# Designing a minibinder for an HNH nuclease domain

The binder covers a surface where lysine- and arginine-rich helices meet a histidine-bearing strand and nearby loops. This surface belongs to an HNH nuclease domain-containing protein from a Puniceicoccaceae bacterium.

Target sequence: MSELKRFPIKYIRDYIKKDYKLRDKCYICGSEKNLELHHLFSISQLFNEWCIKNKVIEIDTVEKITSLREKFAIDCKHSLDHHNLFTLCKAHHQRLHTIYGQRYSNHLAPKIKNWLDIQKEKHGK

Starting minibinder, 79 residues: MDLAEALYFFAYNGTDDEEAFVAYMRRRGYSRRRARRVYRRFSREFRRLYEDYGIPDDAFYEDMEDEAEALIERYRAAQ

Folding the sequences together gives this model.
């Protein structure tokens, strides 16, 4: 029996992001410094919604969360895919979250993608 | 400034610079001695969490926020 040592959501976030990579420049301004990875879709919101749909009630063991996170990753692959990840310098990443909120609702993702593209264009390509 | 604000400062700034933290706390009305005590109590816990997380991303910041909330709850429960 393997009890959880961390919050269940941390096991999910770690599993999903293990293959995520930073690009070498900010998507908006091309800066190479202080880079962070923006997730257009929150892993936490995707997992919470997925648990509701799949009637997952309690996650109390490492074995249980291990099987759940594999199915979750497959079921939500489109939203979790690298095309929904953007490398941003810290300044632009903070500005995004100042405008839209730290934990914005995932339904805002198309609007935020449009904002990212507008900012990139303003910086000359 | 209360304990919650100090813990969120650590979560979002990730500072391992004691002088920067002390200056921040003193601007909020804390004594130098109290600011150093808070820094030393929490810097090890947050440094360990930073070492556990790879790239800085939205998941990283969400993890830090969750840990800060858990620390606040533990302190309130110990009152």
């Amino acid at each position: 029996m393997s009890e959880l040592k961390r919050f269940p959501i941390k096991y999910i976030r770690d599993y999903i992001k293990k293959d995520y990579k930073l690009r070498d420049k900010c998507y908006i301004c091309g800066s190479e410094k202080n880079l962070e990875l923006h997730h257009l879709f929150s892993i936490s919101q995707l997992f919470n919604e997925w648990c509701i749909k799949n009637k997952v009630i309690e996650i109390d063991t490492v074995e249980k969360i291990t099987s759940l996170r594999e199915k979750f990753a497959i079921d939500c692959k489109h939203s979790l895919d690298h095309h929904n990840l953007f490398t941003l310098c810290k300044a632009h990443h903070q500005r995004l979250h100042t405008i839209y909120g730290q934990r914005y609702s995932n339904h805002l993702a198309p609007k935020i993608k449009n904002w990212l593209d507008i900012q990139k264009e303003k910086h000359g390509k | 400034m209360d304990l919650a604000e100090a813990l969120y400062f650590f979560a979002y700034n990730g500072t391992d610079d004691e002088e920067a933290f002390v200056a921040y706390m003193r601007r909020r009305g804390y004594s130098r001695r109290r600011a150093r005590r808070v820094y030393r109590r929490f810097s090890r816990e947050f440094r360990r969490l930073y070492e556990d997380y790879g790239i800085p991303d939205d998941a990283f910041y969400e993890d830090m926020e969750d840990e800060a909330e858990a620390l606040i709850e533990r302190y309130r429960a110990a009152q």

All structures and binding outcomes here are computed, not measured. Each variant is compared with the parent, the best design so far, and every change is to the binder.

## 1. Y12A, Y53H, F60Y

Y12 packs against target Q102, Y53 rests on target K10, and F60 grazes target K17. Do Y12A, Y53H and F60Y improve binding?

Prediction: No, binding stays about the same. A12 loses its contact, H53 adds hydrogen bonds to target K10 and K17, and Y60 stays peripheral. Gains and losses may cancel, and the parent stays.

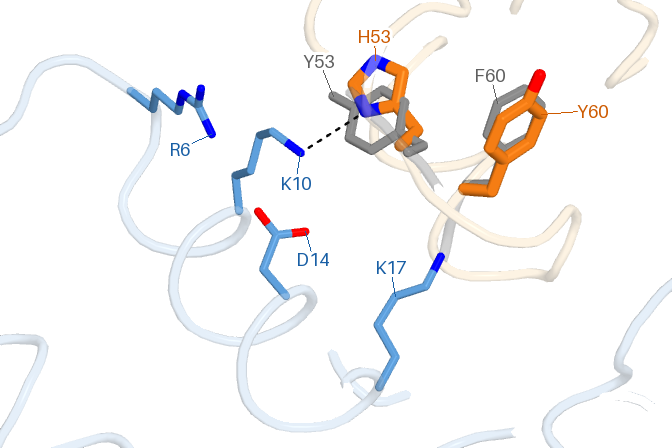
Y53H and F60Y near target K10 and K17, with old side chains gray, new ones orange and target residues blue. Dashes in these pictures mark polar contacts in a single prediction; only those that persist from model to model count as bonds in the text.

## 2. E65Q, D66P

In helix 4, E65 and D66 form salt bridges with target R103, and D66 also contacts target R13 and F7. Do E65Q and D66P make a weaker binder?

Prediction: Yes, far weaker, with no reliable pose. Two charges facing arginines disappear, and proline may also distort the helix.

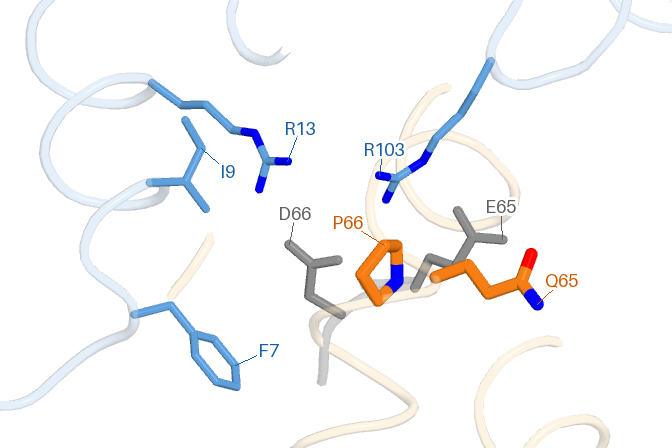
D66P and E65Q overlaid on the parent's pose, near target F7, R13 and R103.

## 3. Y12F, D57K, D58A

Y12 touches target Q102, D57 pairs with target K17, and D58 hydrogen-bonds to target H38, H93 and H97. Could Y12F, D57K and D58A cost the binder some grip?

Prediction: Yes, the grip loosens greatly, and the model cannot place the binder confidently. Lysine probably repels K17, while alanine has no side-chain atoms that can hydrogen-bond to the histidines.

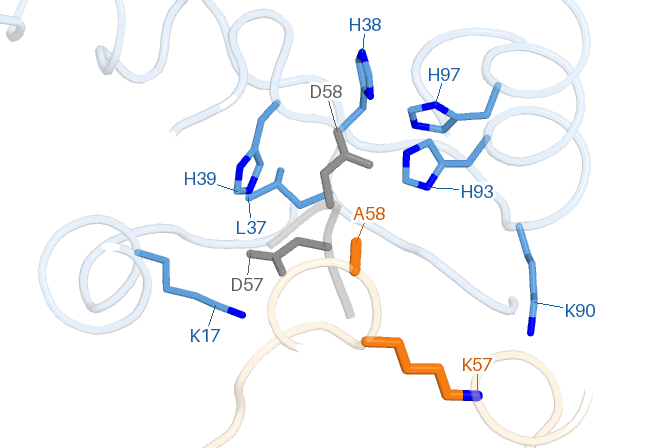
D58A and D57K overlaid on the parent's pose, near target K17, H38, H93 and H97.

## 4. D52L, D58Y

D52 forms a salt bridge with target R6, and D58 sits among the target's histidines. Does the D52L, D58Y variant gain or lose affinity?

Prediction: It loses a great deal, and its placement is uncertain. Leucine cannot keep the salt bridge, and tyrosine may be too bulky to replace a compact carboxylate.

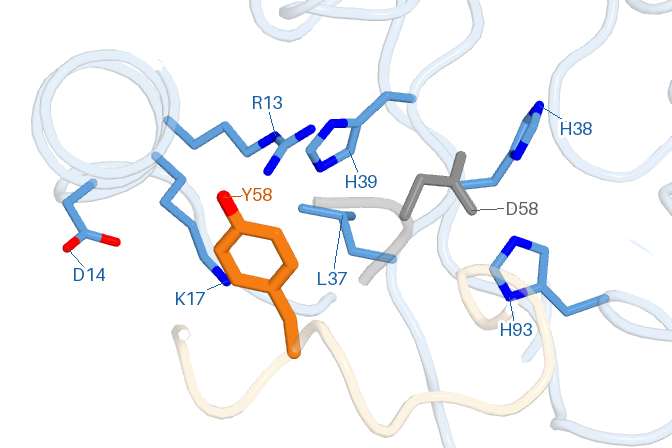
D58Y overlaid on the parent's pose, near target L37, H38, H39 and H93.

## 5. D57S, E62Q

D57 contacts target K17, L37 and H39, while E62 pairs with target R13 and touches target S44 and R103. Are D57S and E62Q expected to enhance or reduce affinity?

Prediction: They reduce it sharply, leaving no dependable pose. Both replacements are polar but neutral, which suggests that this basic surface needs charge as well as hydrogen bonding.

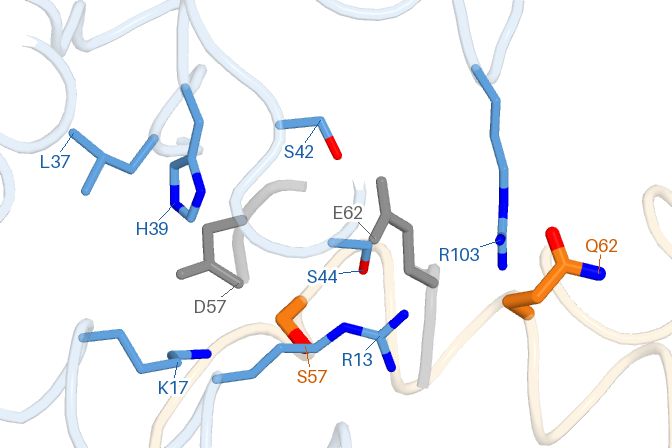
E62Q and D57S overlaid on the parent's pose, near target R13, K17, H39 and R103.

## 6. E19D, R47E, I55L

E19 and R47 make no lasting target contact. I55, in the loop before helix 4, packs against target Y20 and L37. Is the E19D, R47E, I55L variant worth making for tighter binding?

Prediction: Yes, likely worth it, and it becomes the parent. L55 keeps those contacts and adds packing against target K17 and L22. Leucine may fit this hydrophobic patch better, though R47E could also help by making the binder more negative.

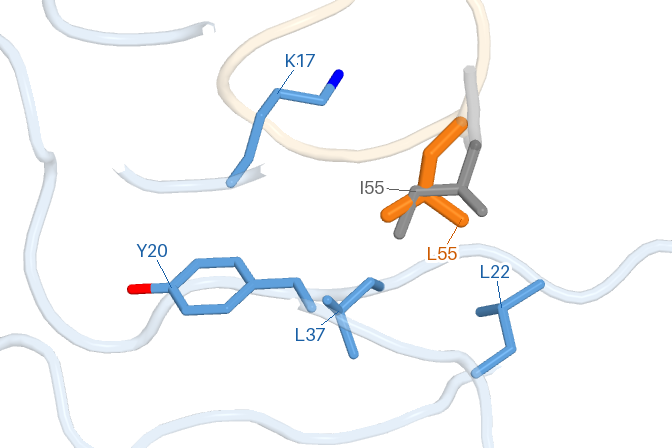
I55L among target K17, Y20, L22 and L37.

## 7. P56V, A59E

P56 lies against target E36 and makes a backbone hydrogen bond with target L37. A59 touches target R13. Do P56V and A59E improve binding?

Prediction: Yes, binding goes up, and both changes are carried forward. V56 keeps proline's contacts, while E59 forms salt bridges with target R13 and K17 and packs on target H39. Binder Y50 also gains a hydrogen bond to target E36, although D57 and D58 shed some contacts. The new salt bridges are a plausible cause, but E59 is not tested alone.

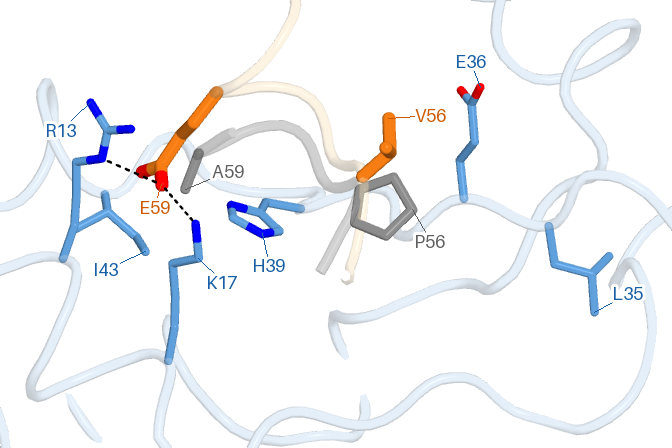
A59E and P56V near target R13, K17, E36 and H39.

## 8. T15S, E51D

Neither T15 nor E51 touches the target consistently. Do T15S and E51D make a weaker binder?

Prediction: Yes, much weaker. The new residues make no steady contact either, but the interface shifts: binder Y50 loses target E36, A11 loses target Q102, and E59 and E62 gain contacts. The effect appears indirect, and its cause is unclear.

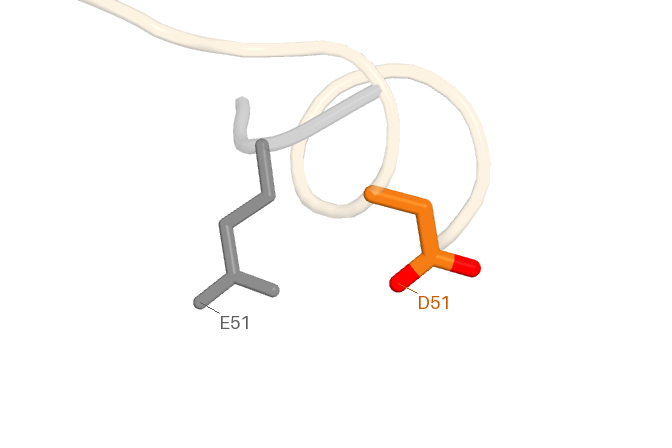
E51D, with the parent overlaid on the new pose and no target residue close enough to draw.

## 9. V56I, Y61L

V56 and Y61 both pack against target E36, and Y61 also hydrogen-bonds to it. Could V56I and Y61L cost some grip?

Prediction: Yes, a lot, and no trustworthy pose emerges. Leucine lacks the hydroxyl that suits a glutamate partner, and isoleucine may crowd the target strand.

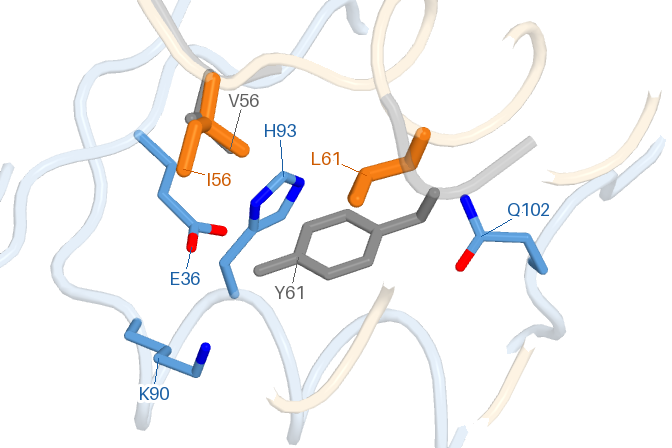
Y61L and V56I near target E36, K90, H93 and Q102.

## 10. L3R, Y12Q

In helix 1, L3 has no regular target contact, and Y12 packs against target Q102. Does the L3R, Y12Q variant gain or lose affinity?

Prediction: It gains affinity and becomes the parent. R3 makes no steady contact and Q12 only brushes Q102, so the contacts do not explain the gain.

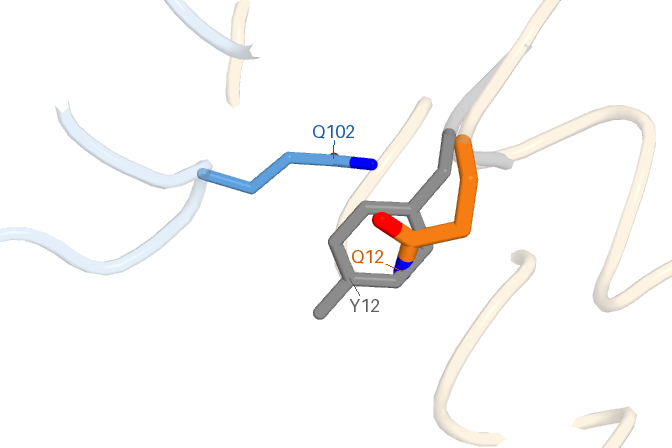
Y12Q beside target Q102.

## 11. N13Y, E59W, E62N

N13 grazes target Q94, E59 bridges target R13 and K17, and E62 lies against target R103. Are N13Y, E59W and E62N expected to enhance or reduce affinity?

Prediction: They reduce it greatly, and the pose becomes unreliable. Losing two acids on a basic surface probably hurts, and tryptophan's bulk may add to the cost.

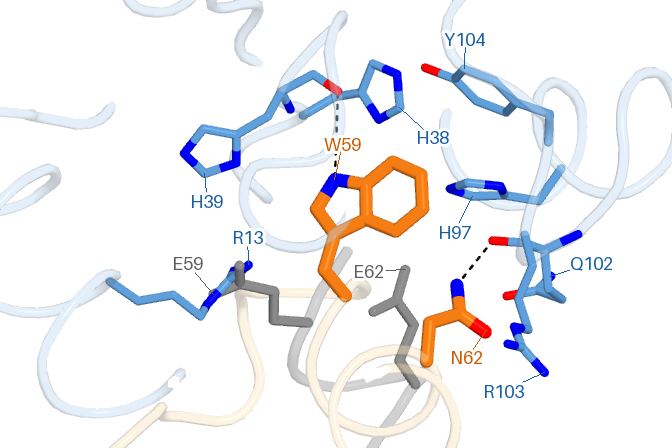
E59W and E62N near target R13, H39 and R103.

## 12. R32E, M64L

R32 and M64 have no stable contact with the target. Is the R32E, M64L variant worth making for tighter binding?

Prediction: Probably not, as binding looks unchanged, and the parent stays. Neither new residue engages the target, so extra negative charge at a distance seems to offer little here.

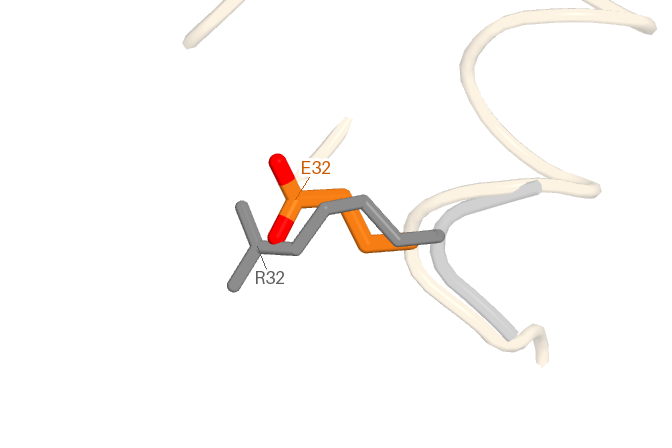
R32E, with no target residue close enough to draw.

## 13. T15S, F42Y

T15 now lightly touches target K90, while F42 makes no steady contact. Do T15S and F42Y improve binding?

Prediction: No, binding stays about the same, as do their contacts, and neither is kept. Serine's tolerance here points toward E51D as the problem in variant 8, although the parent and the accompanying change differ.

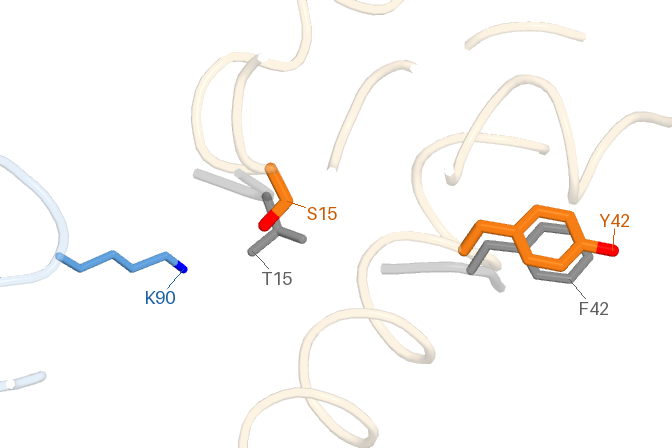
T15S and F42Y, with target K90.

## 14. Q12Y, E18R

Q12 skims target Q102, and E18 has no lasting contact. Do Q12Y and E18R make a weaker binder?

Prediction: No, binding is essentially unchanged, and the parent stays. Tyrosine packs against Q102 again, while R18 finds no partner. That packing seems to matter little, and glutamine alone may not account for the gain in variant 10.

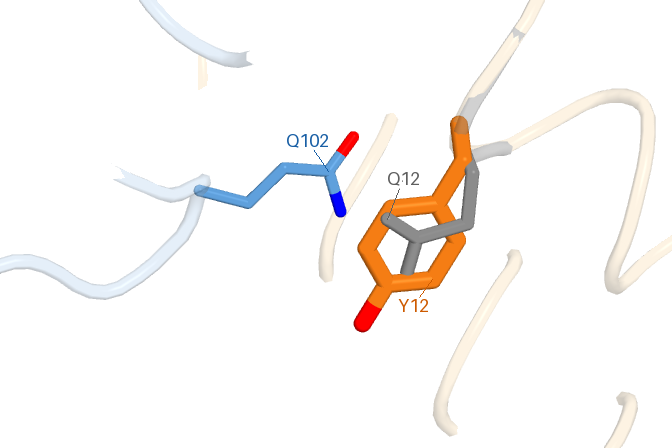
Q12Y beside target Q102.

## 15. V56A, E59L

V56 packs against target E36, and E59 pairs with target R13 and K17. Could V56A and E59L cost some grip?

Prediction: Yes, the grip loosens markedly, with no convincing pose. Alanine offers less packing, and leucine probably fits poorly between two positive charges.

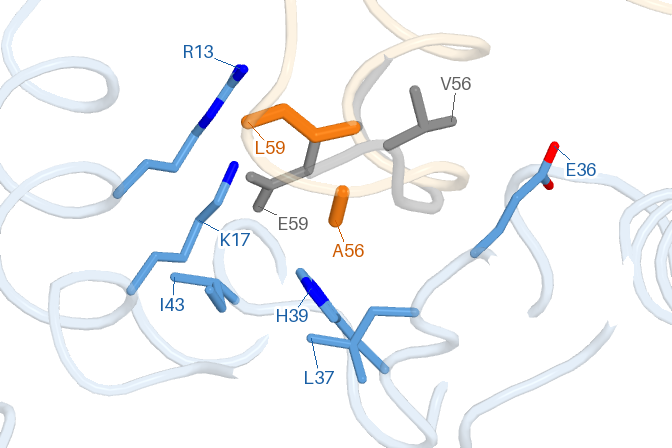
E59L and V56A overlaid on the parent's pose, near target R13, K17 and E36.

## 16. V56Y, Y61N

V56 and Y61 flank target E36, which accepts a hydrogen bond from Y61. Does the V56Y, Y61N variant gain or lose affinity?

Prediction: It loses heavily, and its position is uncertain. Tyrosine may be too large beside the strand, and asparagine too short to reach E36.

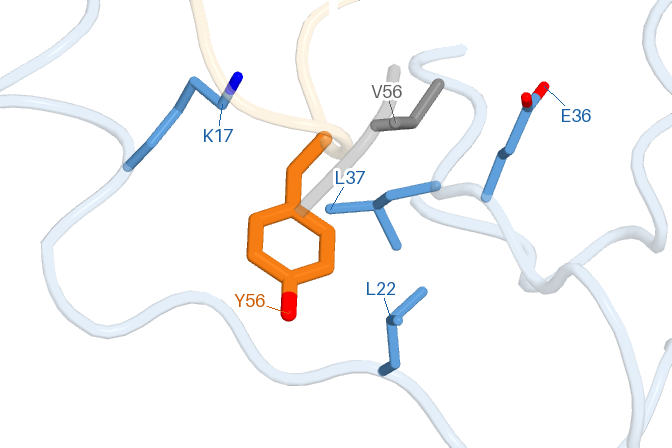
V56Y near target K17, L22, E36 and L37.

## 17. V56A, D58N, E62H

V56 touches target E36, D58 hydrogen-bonds to target H38, H93 and H97, and E62 contacts target R103. Are V56A, D58N and E62H expected to enhance or reduce affinity?

Prediction: They reduce it steeply, and no pose is well supported. Asparagine keeps aspartate's shape without its charge, so the histidines may need a carboxylate, though the other changes could share the blame.

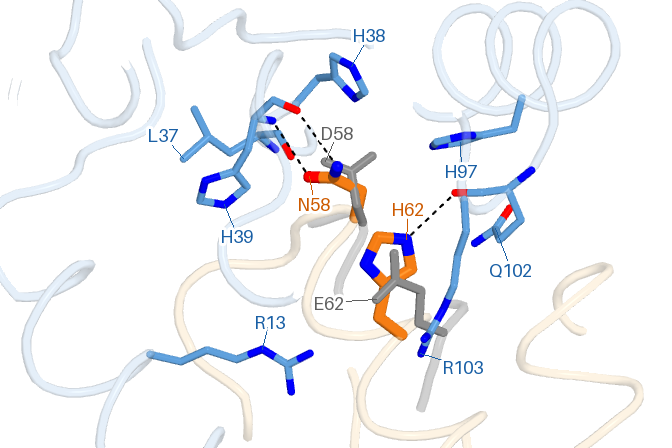
D58N and E62H near target H38, H39, H97 and R103.

## 18. G14P, D66I

G14 brushes target Q94, and D66 forms a salt bridge with target R103. Is the G14P, D66I variant worth making for tighter binding?

Prediction: No, it probably binds worse. P14 packs on Q94 and gains a backbone hydrogen bond to target K90, but I66 hardly reaches R103. Binder E62 also trades its hydrogen bond to R103 for a salt bridge with target R13. The looser hold on R103 likely outweighs the gains.

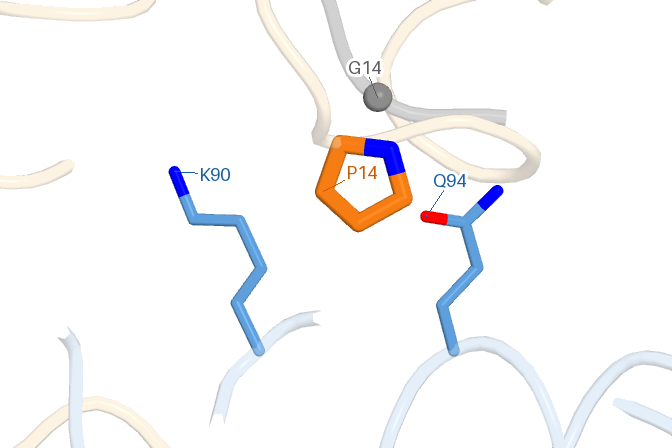
G14P near target K90 and Q94.

## 19. Q12M, L55W, E59R

Q12 grazes target Q102, L55 packs against target K21, L22 and L37, and E59 bridges target R13 and K17. Do Q12M, L55W and E59R improve binding?

Prediction: No, binding is far worse, and the binder cannot be placed with confidence. Arginine probably repels both of E59's partners, and tryptophan may overfill the hydrophobic patch.

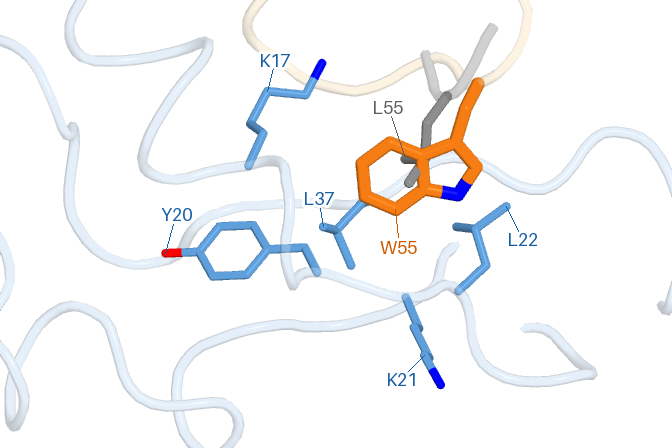
L55W among target K17, Y20, K21, L22 and L37.

## What the target wants

The best design is variant 10, which carries L3R, Y12Q, E19D, R47E, I55L, P56V and A59E. It has a confidently modelled interface and is predicted to bind far better than the start.

Final sequence: MDRAEALYFFAQNGTDDEDAFVAYMRRRGYSRRRARRVYRRFSREFERLYEDYGLVDDEFYEDMEDEAEALIERYRAAQ

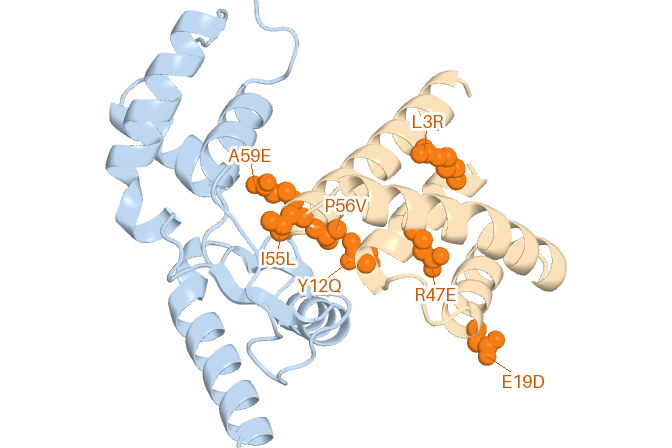
The final complex, with the target pale blue, the binder pale orange and side chains that differ from the start as orange spheres.

The predictions favor an acidic face running from the binder's loop into helix 4. D57 and E59 meet target K17, E59 and D63 meet target R13, and D63 also reaches target K10. E62, E65 and D66 gather around target R103, while the compact D58 engages target H38, H93 and H97.

Beside these acids, the predictions favor medium-sized nonpolar residues: leucine at 55 against target L22 and L37, and valine at 56, whose backbone pairs with L37. Binder Y50 and Y61 supply hydrogen bonds to target E36. Binder position 12 appears tolerant.

The predictions argue against neutralizing or reversing the interface acids, placing large aromatics at 55, 56, 58 or 59, replacing Y61, or putting proline at 66 within the helix. Even conservative changes outside the contact surface can shift the modelled interface. Because the changes come in groups, each preference for a single position remains an inference.